Designing a minibinder against RidA

The target is RidA from Alphaproteobacteria, an enamine deaminase whose family clears reactive intermediates of amino acid metabolism. The site in question is the exposed face and end of a helix, together with neighboring strands and loops.

The target sequence, which may be one domain of the protein, is: MIKRTGPYAGILHEVVEHNGVLYFGGMVADDLSLDMAGQARDVFRQADALLALHGSDRTRILSALVFLSDAALKQAFNEEWKRYFDAAHLPARAAVAISGLGEGVLLEIVFTAARA

The starting binder, 68 residues long, is: DEEFVQRVRAVATVVKRYRERGALTPEIRERALKILSEARKRLVGLAGKSPRAAKALRMAIEQLEALQ

Co-folded model of the target and the binder:
Amino acid sequence: MIKRTGPYAGILHEVVEHNGVLYFGGMVADDLSLDMAGQARDVFRQADALLALHGSDRTRILSALVFLSDAALKQAFNEEWKRYFDAAHLPARAAVAISGLGEGVLLEIVFTAARA
Amino acid sequence: DEEFVQRVRAVATVVKRYRERGALTPEIRERALKILSEARKRLVGLAGKSPRAAKALRMAIEQLEALQ
């Protein structure tokens, strides 16, 4: 059974669950005035909240697709990434720079996770 | 301690959004109550040791409680 939670703007659900796997919509920071480190921490706080409400946690994240506004910001992002995850629970990840994330948006992350 | 307070605030933000959109299922509500229970236990442990952190956590708890 597919569970869809958090409909948004008529174009997506914030979380879709199937066979014990949670598929999260893209997450961007609420405070776009922050630098890369700040926006990353903001996204990680949102991720923790959604994970907890859907019966998961950061140690159960399976994959991450990371979109950066500028490749030059990847090192700053990676520093926050390493603070967020312990080494034993690092997910599968791709991180790429793209244009068109939107004004002020330095980062967008798409996570998947296993439900507990 | 500040990170935990911010996490409780983020949970309250999501719960508020879910409630407003009719997406607050019994299962999600139950998990929110568990998070609230943990937050209350942490508040007891902070009382008298870190008044500033305890005040911030109490405010975050009140935000989440108002949404239940």
């Amino acid at each position: 059974m597919i569970k869809r939670t958090g409909p948004y703007a008529g174009i997506l659900h914030e979380v879709v669950e199937h066979n014990g796997v949670l598929y999260f919509g893209g997450m961007v920071a609420d405070d776009l005035s922050l630098d890369m480190a700040g926006q990353a921490r903001d996204v990680f706080r949102q991720a923790d909240a959604l994970l907890a409400l859907h019966g998961s946690d950061r140690t159960r994240i399976l994959s991450a697709l990371v979109f950066l506004s500028d490749a030059a910001l990847k090192q700053a992002f990676n520093e926050e990434w390493k603070r967020y995850f312990d080494a034993a629970h690092l997910p599968a990840r791709a991180a790429v720079a793209i244009s068109g994330l939107g004004e002020g948006v330095l980062l967008e992350i798409v996570f998947t996770a296993a439900r507990a | 301690d500040e990170e935990f307070v911010q996490r409780v605030r983020a949970v309250a933000t999501v719960v508020k959004r879910y409630r407003e959109r009719g997406a607050l299922t019994p299962e999600i509500r139950e998990r929110a109550l568990k998070i609230l229970s943990e937050a209350r236990k942490r508040l007891v442990g902070l009382a008298g040791k870190s008044p500033r952190a305890a005040k911030a956590l109490r405010m975050a708890i009140e935000q989440l409680e108002a949404l239940q």

The target helix offers the nonpolar side chains A49, L50, A52 and L53, with the charged R45 and D48 toward one end and H54 at the other. Nearby lie the target's K3, T5, Y8 and E14. The binder meets this surface with its first two helices. All structures and binding effects here are model predictions, and experiments might show something different. Each trial is compared with the working design, the best binder up to that point.

1. Does I to Q at position 28 improve predicted binding to the target? No, it makes binding worse. On the binder's second helix, I28 rests against the target's L53 and H54, whereas glutamine keeps only L53. Elsewhere, binder R17 stops packing against target E14. A polar amide is probably a poorer partner for this patch than a branched hydrocarbon, and isoleucine stays.

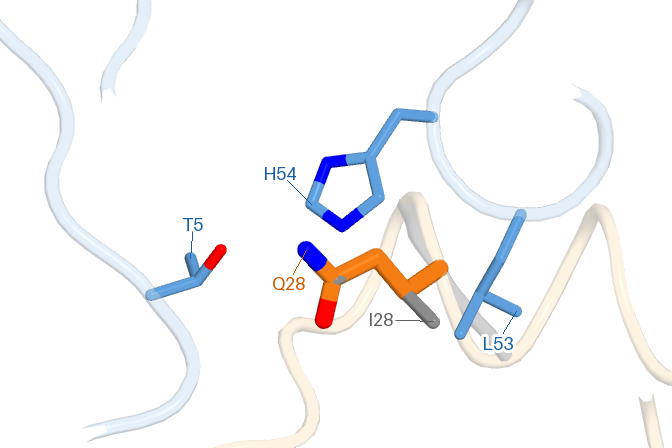
I to Q at position 28, with the old side chain in gray, the new one in orange, and the target's T5, L53 and H54 in blue. Dashes in these pictures mark polar contacts in a single prediction; the text counts only contacts that most of the models share.

2. With R to E at position 31, is the binder expected to become less sticky toward the target? Yes, less sticky. R31, also on the second helix, lies across the target's L53, H54 and G55 and hydrogen bonds to the backbone of L53. Glutamate touches only L53, and the salt bridge from binder E3 to target R58 goes too. The end of a helix exposes carbonyl oxygens, which plausibly suit a positive hydrogen bond donor better than an acid. We keep arginine.

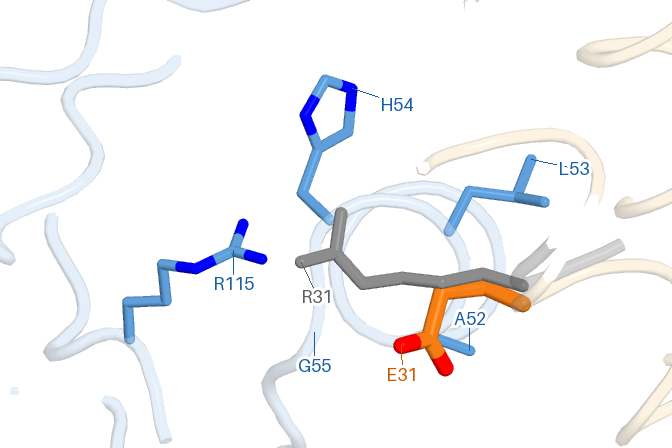
R to E at position 31, beside the target's L53, H54, G55 and R115.

3. How should a variant with Y to L at position 18 and K to E at position 55 rank against the working design? Above it in predicted binding, so both mutations are carried forward. On the binder's first helix, Y18 contacts target T5 and H54 and hydrogen bonds to the histidine, while leucine only grazes target L53. Position 55, on the third helix, has no lasting contact in either form. Binder V14 gains target A49, but binder V11 and R17 lose their packing on target L53 and E14 respectively, and binder E3 loses its salt bridge. These contacts do not explain the gain, and the trial cannot assign it to either mutation.

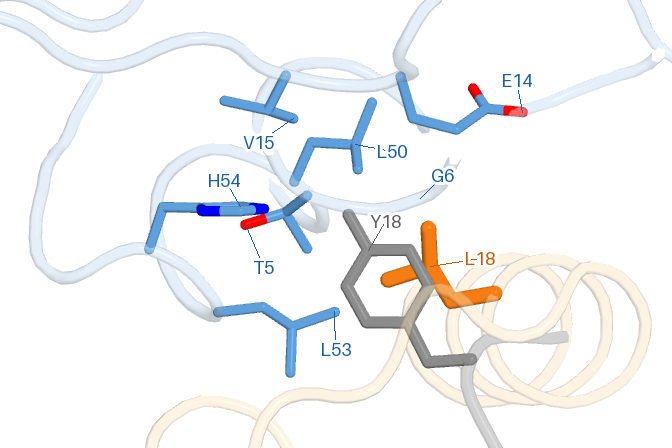
Y to L at position 18, among target residues including T5, L53 and H54.

4. Does the binder lose or gain affinity with I to Y at position 35? It loses a great deal of predicted affinity. I35, on the second helix, sits against the target's A52, which tyrosine hardly touches. A compact aliphatic side chain seems to meet that small methyl group better than a long aromatic one, so isoleucine remains.

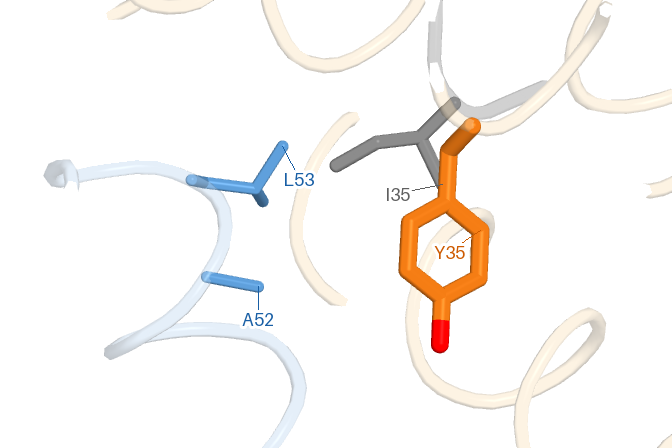
I to Y at position 35, next to the target's A52 and L53.

5. Does R to E at position 17 affect how the binder holds the target? It seems to: modelled binding weakens. In the working design, this first-helix arginine only brushes the target's D30 and Q46. Glutamate finds no steady partner, and binder R21 slips off target Y8, although binder I28 picks up target T5. With the target's acidic D30 and E14 in the area, positive charge may be useful even without close contact. The mutation is dropped.

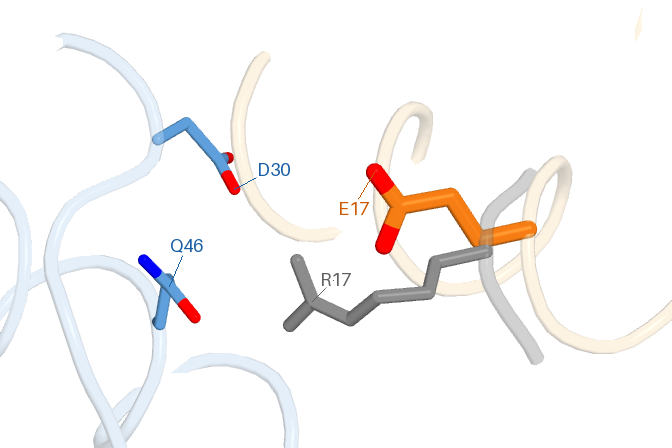
R to E at position 17, with the target's D30 and Q46.

6. Is binding lower or higher after T to L at position 25 together with R to F at position 31? Much lower, by prediction. Beforehand, T25 in the binder's loop touches target T5, and binder R31 holds the end of the target helix. The variant cannot be placed on the target with confidence, so we have no new contacts to read. Phenylalanine cannot supply arginine's hydrogen bond, but either mutation could be responsible, and neither is kept.

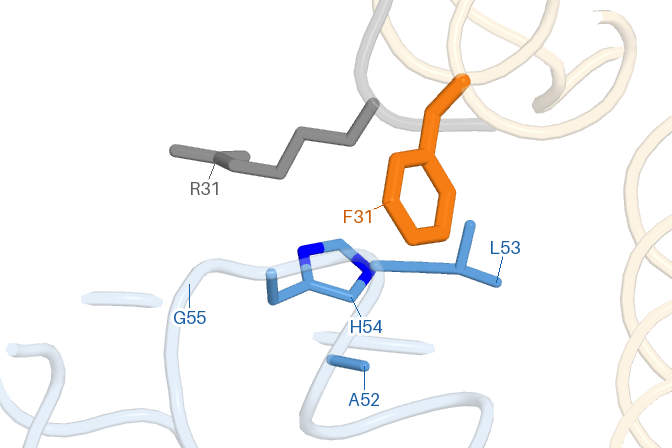
R to F at position 31, with the target's A52, L53, H54 and G55.

7. Does T to V at position 25 improve binding? No, it makes computed binding far worse. Valine is nearly the same shape as threonine and still meets the target's T5. Binder Q6 loses target R45, while binder E3 regains its salt bridge to target R58, and these shifts hardly account for so large a fall. Perhaps the threonine hydroxyl stabilizes the turn into the second helix, a job neither valine nor leucine could do. Threonine stays.

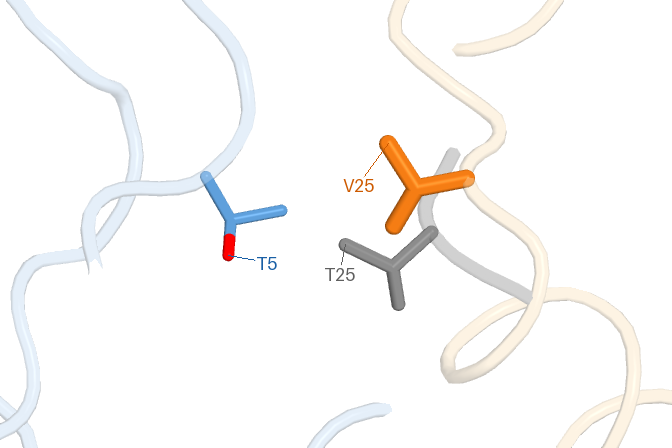
T to V at position 25, beside the target's T5.

8. With I to W at position 35, does the binder become less sticky? Yes, it is predicted to be far less sticky. Like tyrosine, tryptophan trades isoleucine's packing on target A52 for a glancing touch. Both results suggest that a bulky ring cannot settle here, and the working design is unchanged.

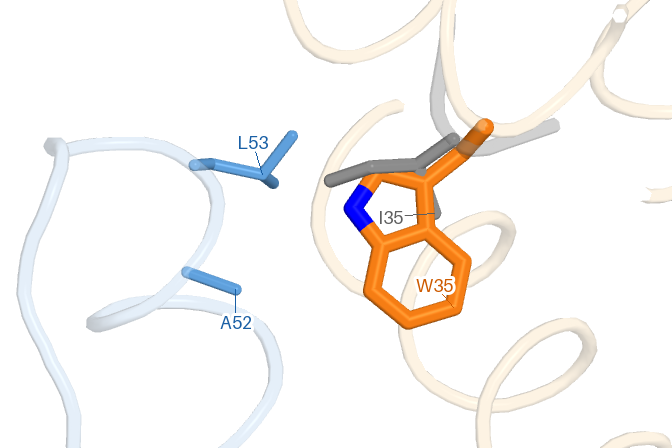
I to W at position 35, with the target's A52 and L53.

9. Where should we rank A to G at position 10 combined with A to V at position 23? Below the working design in modelled binding. A10, on the first helix, leans on target R45, while glycine only skims target R45 and A49, and binder Q6 loses R45 as well. At loop position 23, alanine and valine both contact target G6. Glycine removes a methyl group and tends to loosen helices, which makes it a suspect, but the effects are not separated. Both alanines remain.

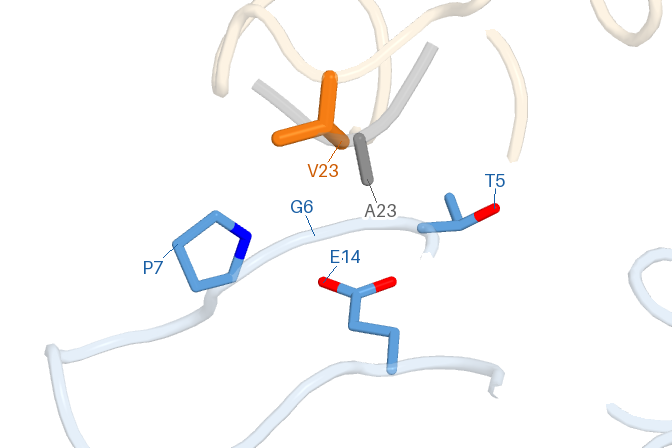
A to V at position 23, near the target's T5, G6, P7 and E14.

10. Does R to F at position 21 bring a loss or a gain of affinity? A predicted loss. R21, late in the first helix, lies against target Y8 and forms a salt bridge with target E14. Phenylalanine preserves the contact with Y8 but cannot pair with the acid. That missing charge is the likely cost, and a new contact from binder A23 to target T5 does not appear to repay it. Arginine is retained.

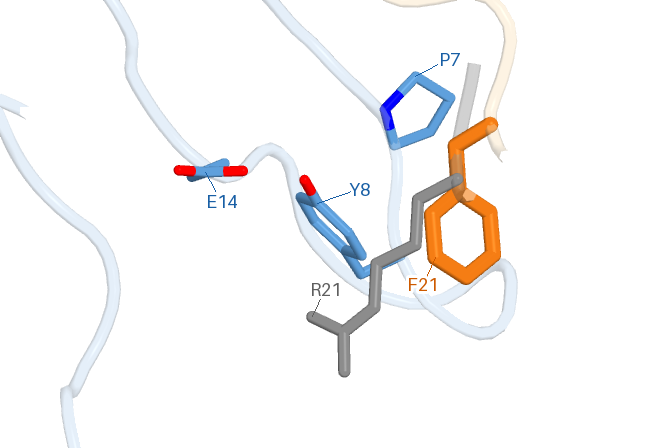
R to F at position 21, with the target's P7, Y8 and E14.

11. Does R to H at position 31 make a difference to binding? It seems to: computed binding weakens sharply. Histidine still covers the target's L53, H54 and G55, and binder V11 even regains L53, but the hydrogen bond to the target backbone is gone. As glutamate lost the same bond, we can infer that covering this surface is not enough. The mutation is set aside.

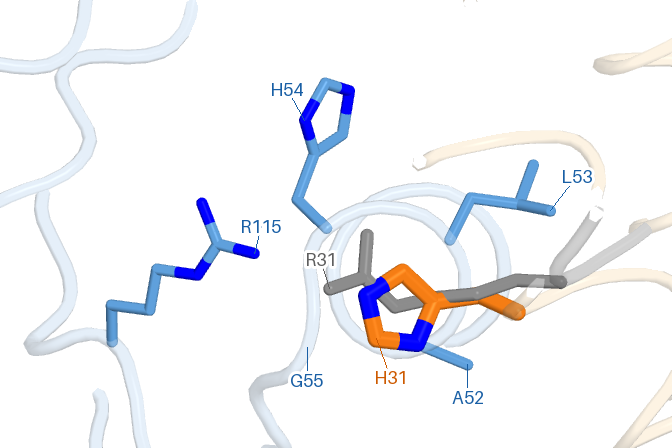
R to H at position 31, beside the target's L53, H54, G55 and R115.

12. Is binding lower or higher after R to Q at position 17? Lower, in the prediction. Arginine's faint contacts with target D30 and Q46 shrink to a faint contact with D30 alone. Since a neutral replacement suffers as well as an acidic one, the positive charge itself may be helping. We keep R17.

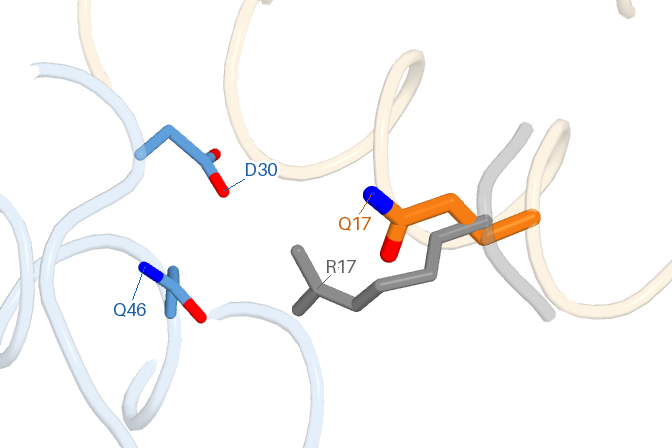
R to Q at position 17, near the target's D30 and Q46.

13. Does R to F at position 7 improve binding to the target? Yes, predicted binding improves. R7, early in the first helix, has no stable partner, whereas phenylalanine settles against the target's D48 and A52. Binder V11 and I28 gain target L53 and T5 respectively, while binder V14 loses target A49. The ring probably helps by covering a stretch of the target helix that arginine left open. F7 joins the working design.

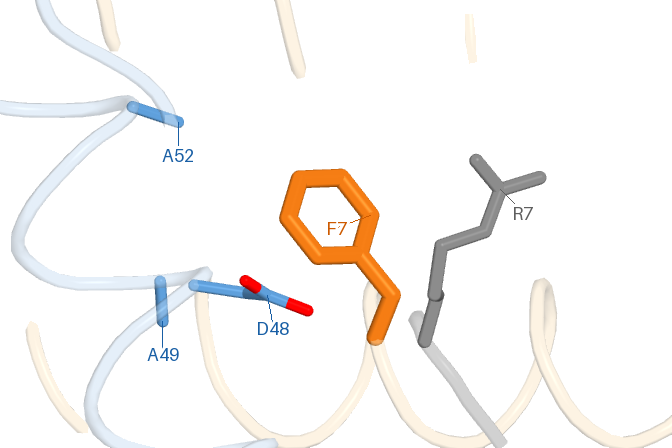
R to F at position 7, with the target's D48, A49 and A52.

14. With V to A at position 11, should we expect a less sticky binder? Yes, it is modelled as less sticky. From the first helix, V11 spans the target's A49 and L53, but alanine scarcely reaches A49. Binder V14 gains target A49 and binder T25 gains target T5, yet the smaller side chain seems to leave the nonpolar center underfilled. Valine stays.

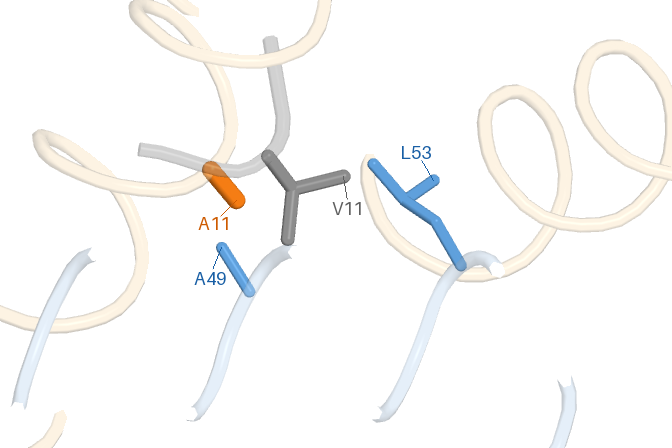
V to A at position 11, beside the target's A49 and L53.

15. How does R to T at position 31 rank against the working design? Below it in predicted binding. Threonine keeps target L53 but gives up H54, G55 and the backbone hydrogen bond. Binder E27 gains a salt bridge with target R115, and binder I28 loses target T5. The result again points to arginine's reach and hydrogen bonding, and R31 remains.

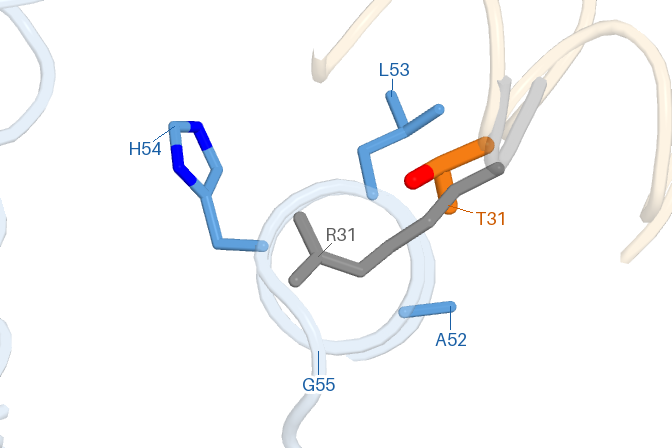
R to T at position 31, with the target's A52, L53, H54 and G55.

16. Now that the binder carries F7, does R to Q at position 17 lose or gain affinity? It loses computed affinity. In this working design, R17 forms a salt bridge with target E14, while glutamine makes no persistent contact. This strengthens the case for a positive charge here, and the mutation is dropped.

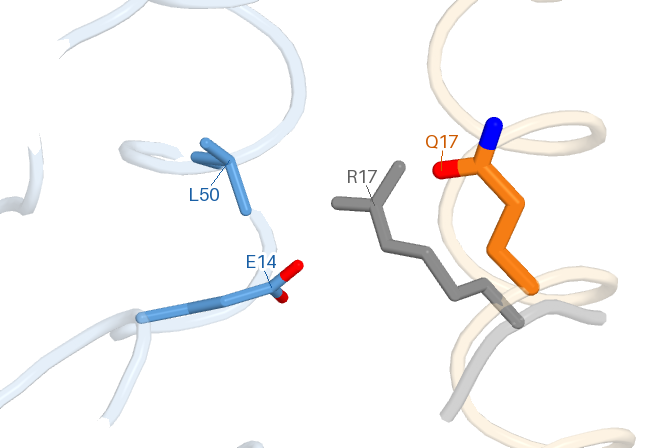
R to Q at position 17, near the target's E14 and L50.

17. Does L to Y at position 18 affect binding? It seems to: predicted binding improves, and the mutation is kept. Leucine only brushes the target's T5, G6 and E14. The restored tyrosine rests on target T5 and hydrogen bonds to target H54, which probably outweighs binder I28 losing T5. The gain in trial 3 may therefore have come from E55, but that mutation is never tested alone, and position 7 has changed in between.

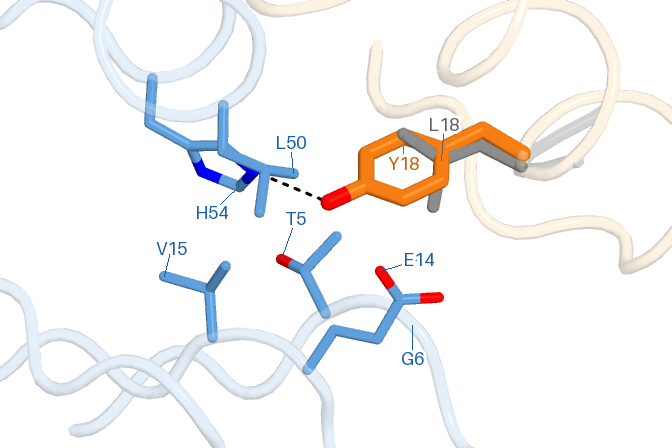
L to Y at position 18, among target residues including T5, G6, E14 and H54.

This last variant is the best overall, and it is predicted to bind far better than the starting binder, with a confidently modelled interface. Its net mutations are R to F at position 7 and K to E at position 55.

Its sequence is: DEEFVQFVRAVATVVKRYRERGALTPEIRERALKILSEARKRLVGLAGKSPRAAEALRMAIEQLEALQ

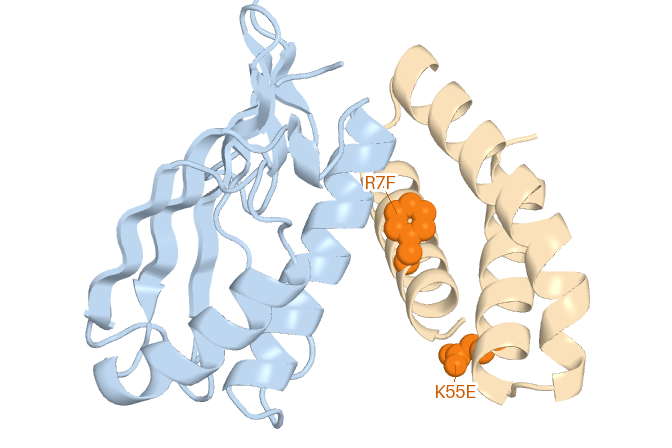
The whole final complex, with the target in pale blue, the binder in pale orange, and the side chains that differ from the start, F7 and E55, as orange spheres.

So what does this target want from a binder? The predictions favor a nonpolar face along the target helix from D48 to H54, with phenylalanine at binder position 7, valine rather than alanine at 11, and isoleucines at 28 and 35. Binder V14 and V15 complete that face, though neither is varied. Around it, they favor specific polar partners: binder R31 for the backbone of target L53, binder Y18 for target H54, and binder R17 and R21 for target E14. Threonine is preferred at loop position 25, possibly for the binder's own shape.

The predictions argue against bulky rings at binder position 35, a polar amide at 28, and removing the positive charge at 17, 21 or 31. An aromatic ring is favored where it adds packing that was absent, as at position 7, and disfavored where it displaces a close fit or a salt bridge.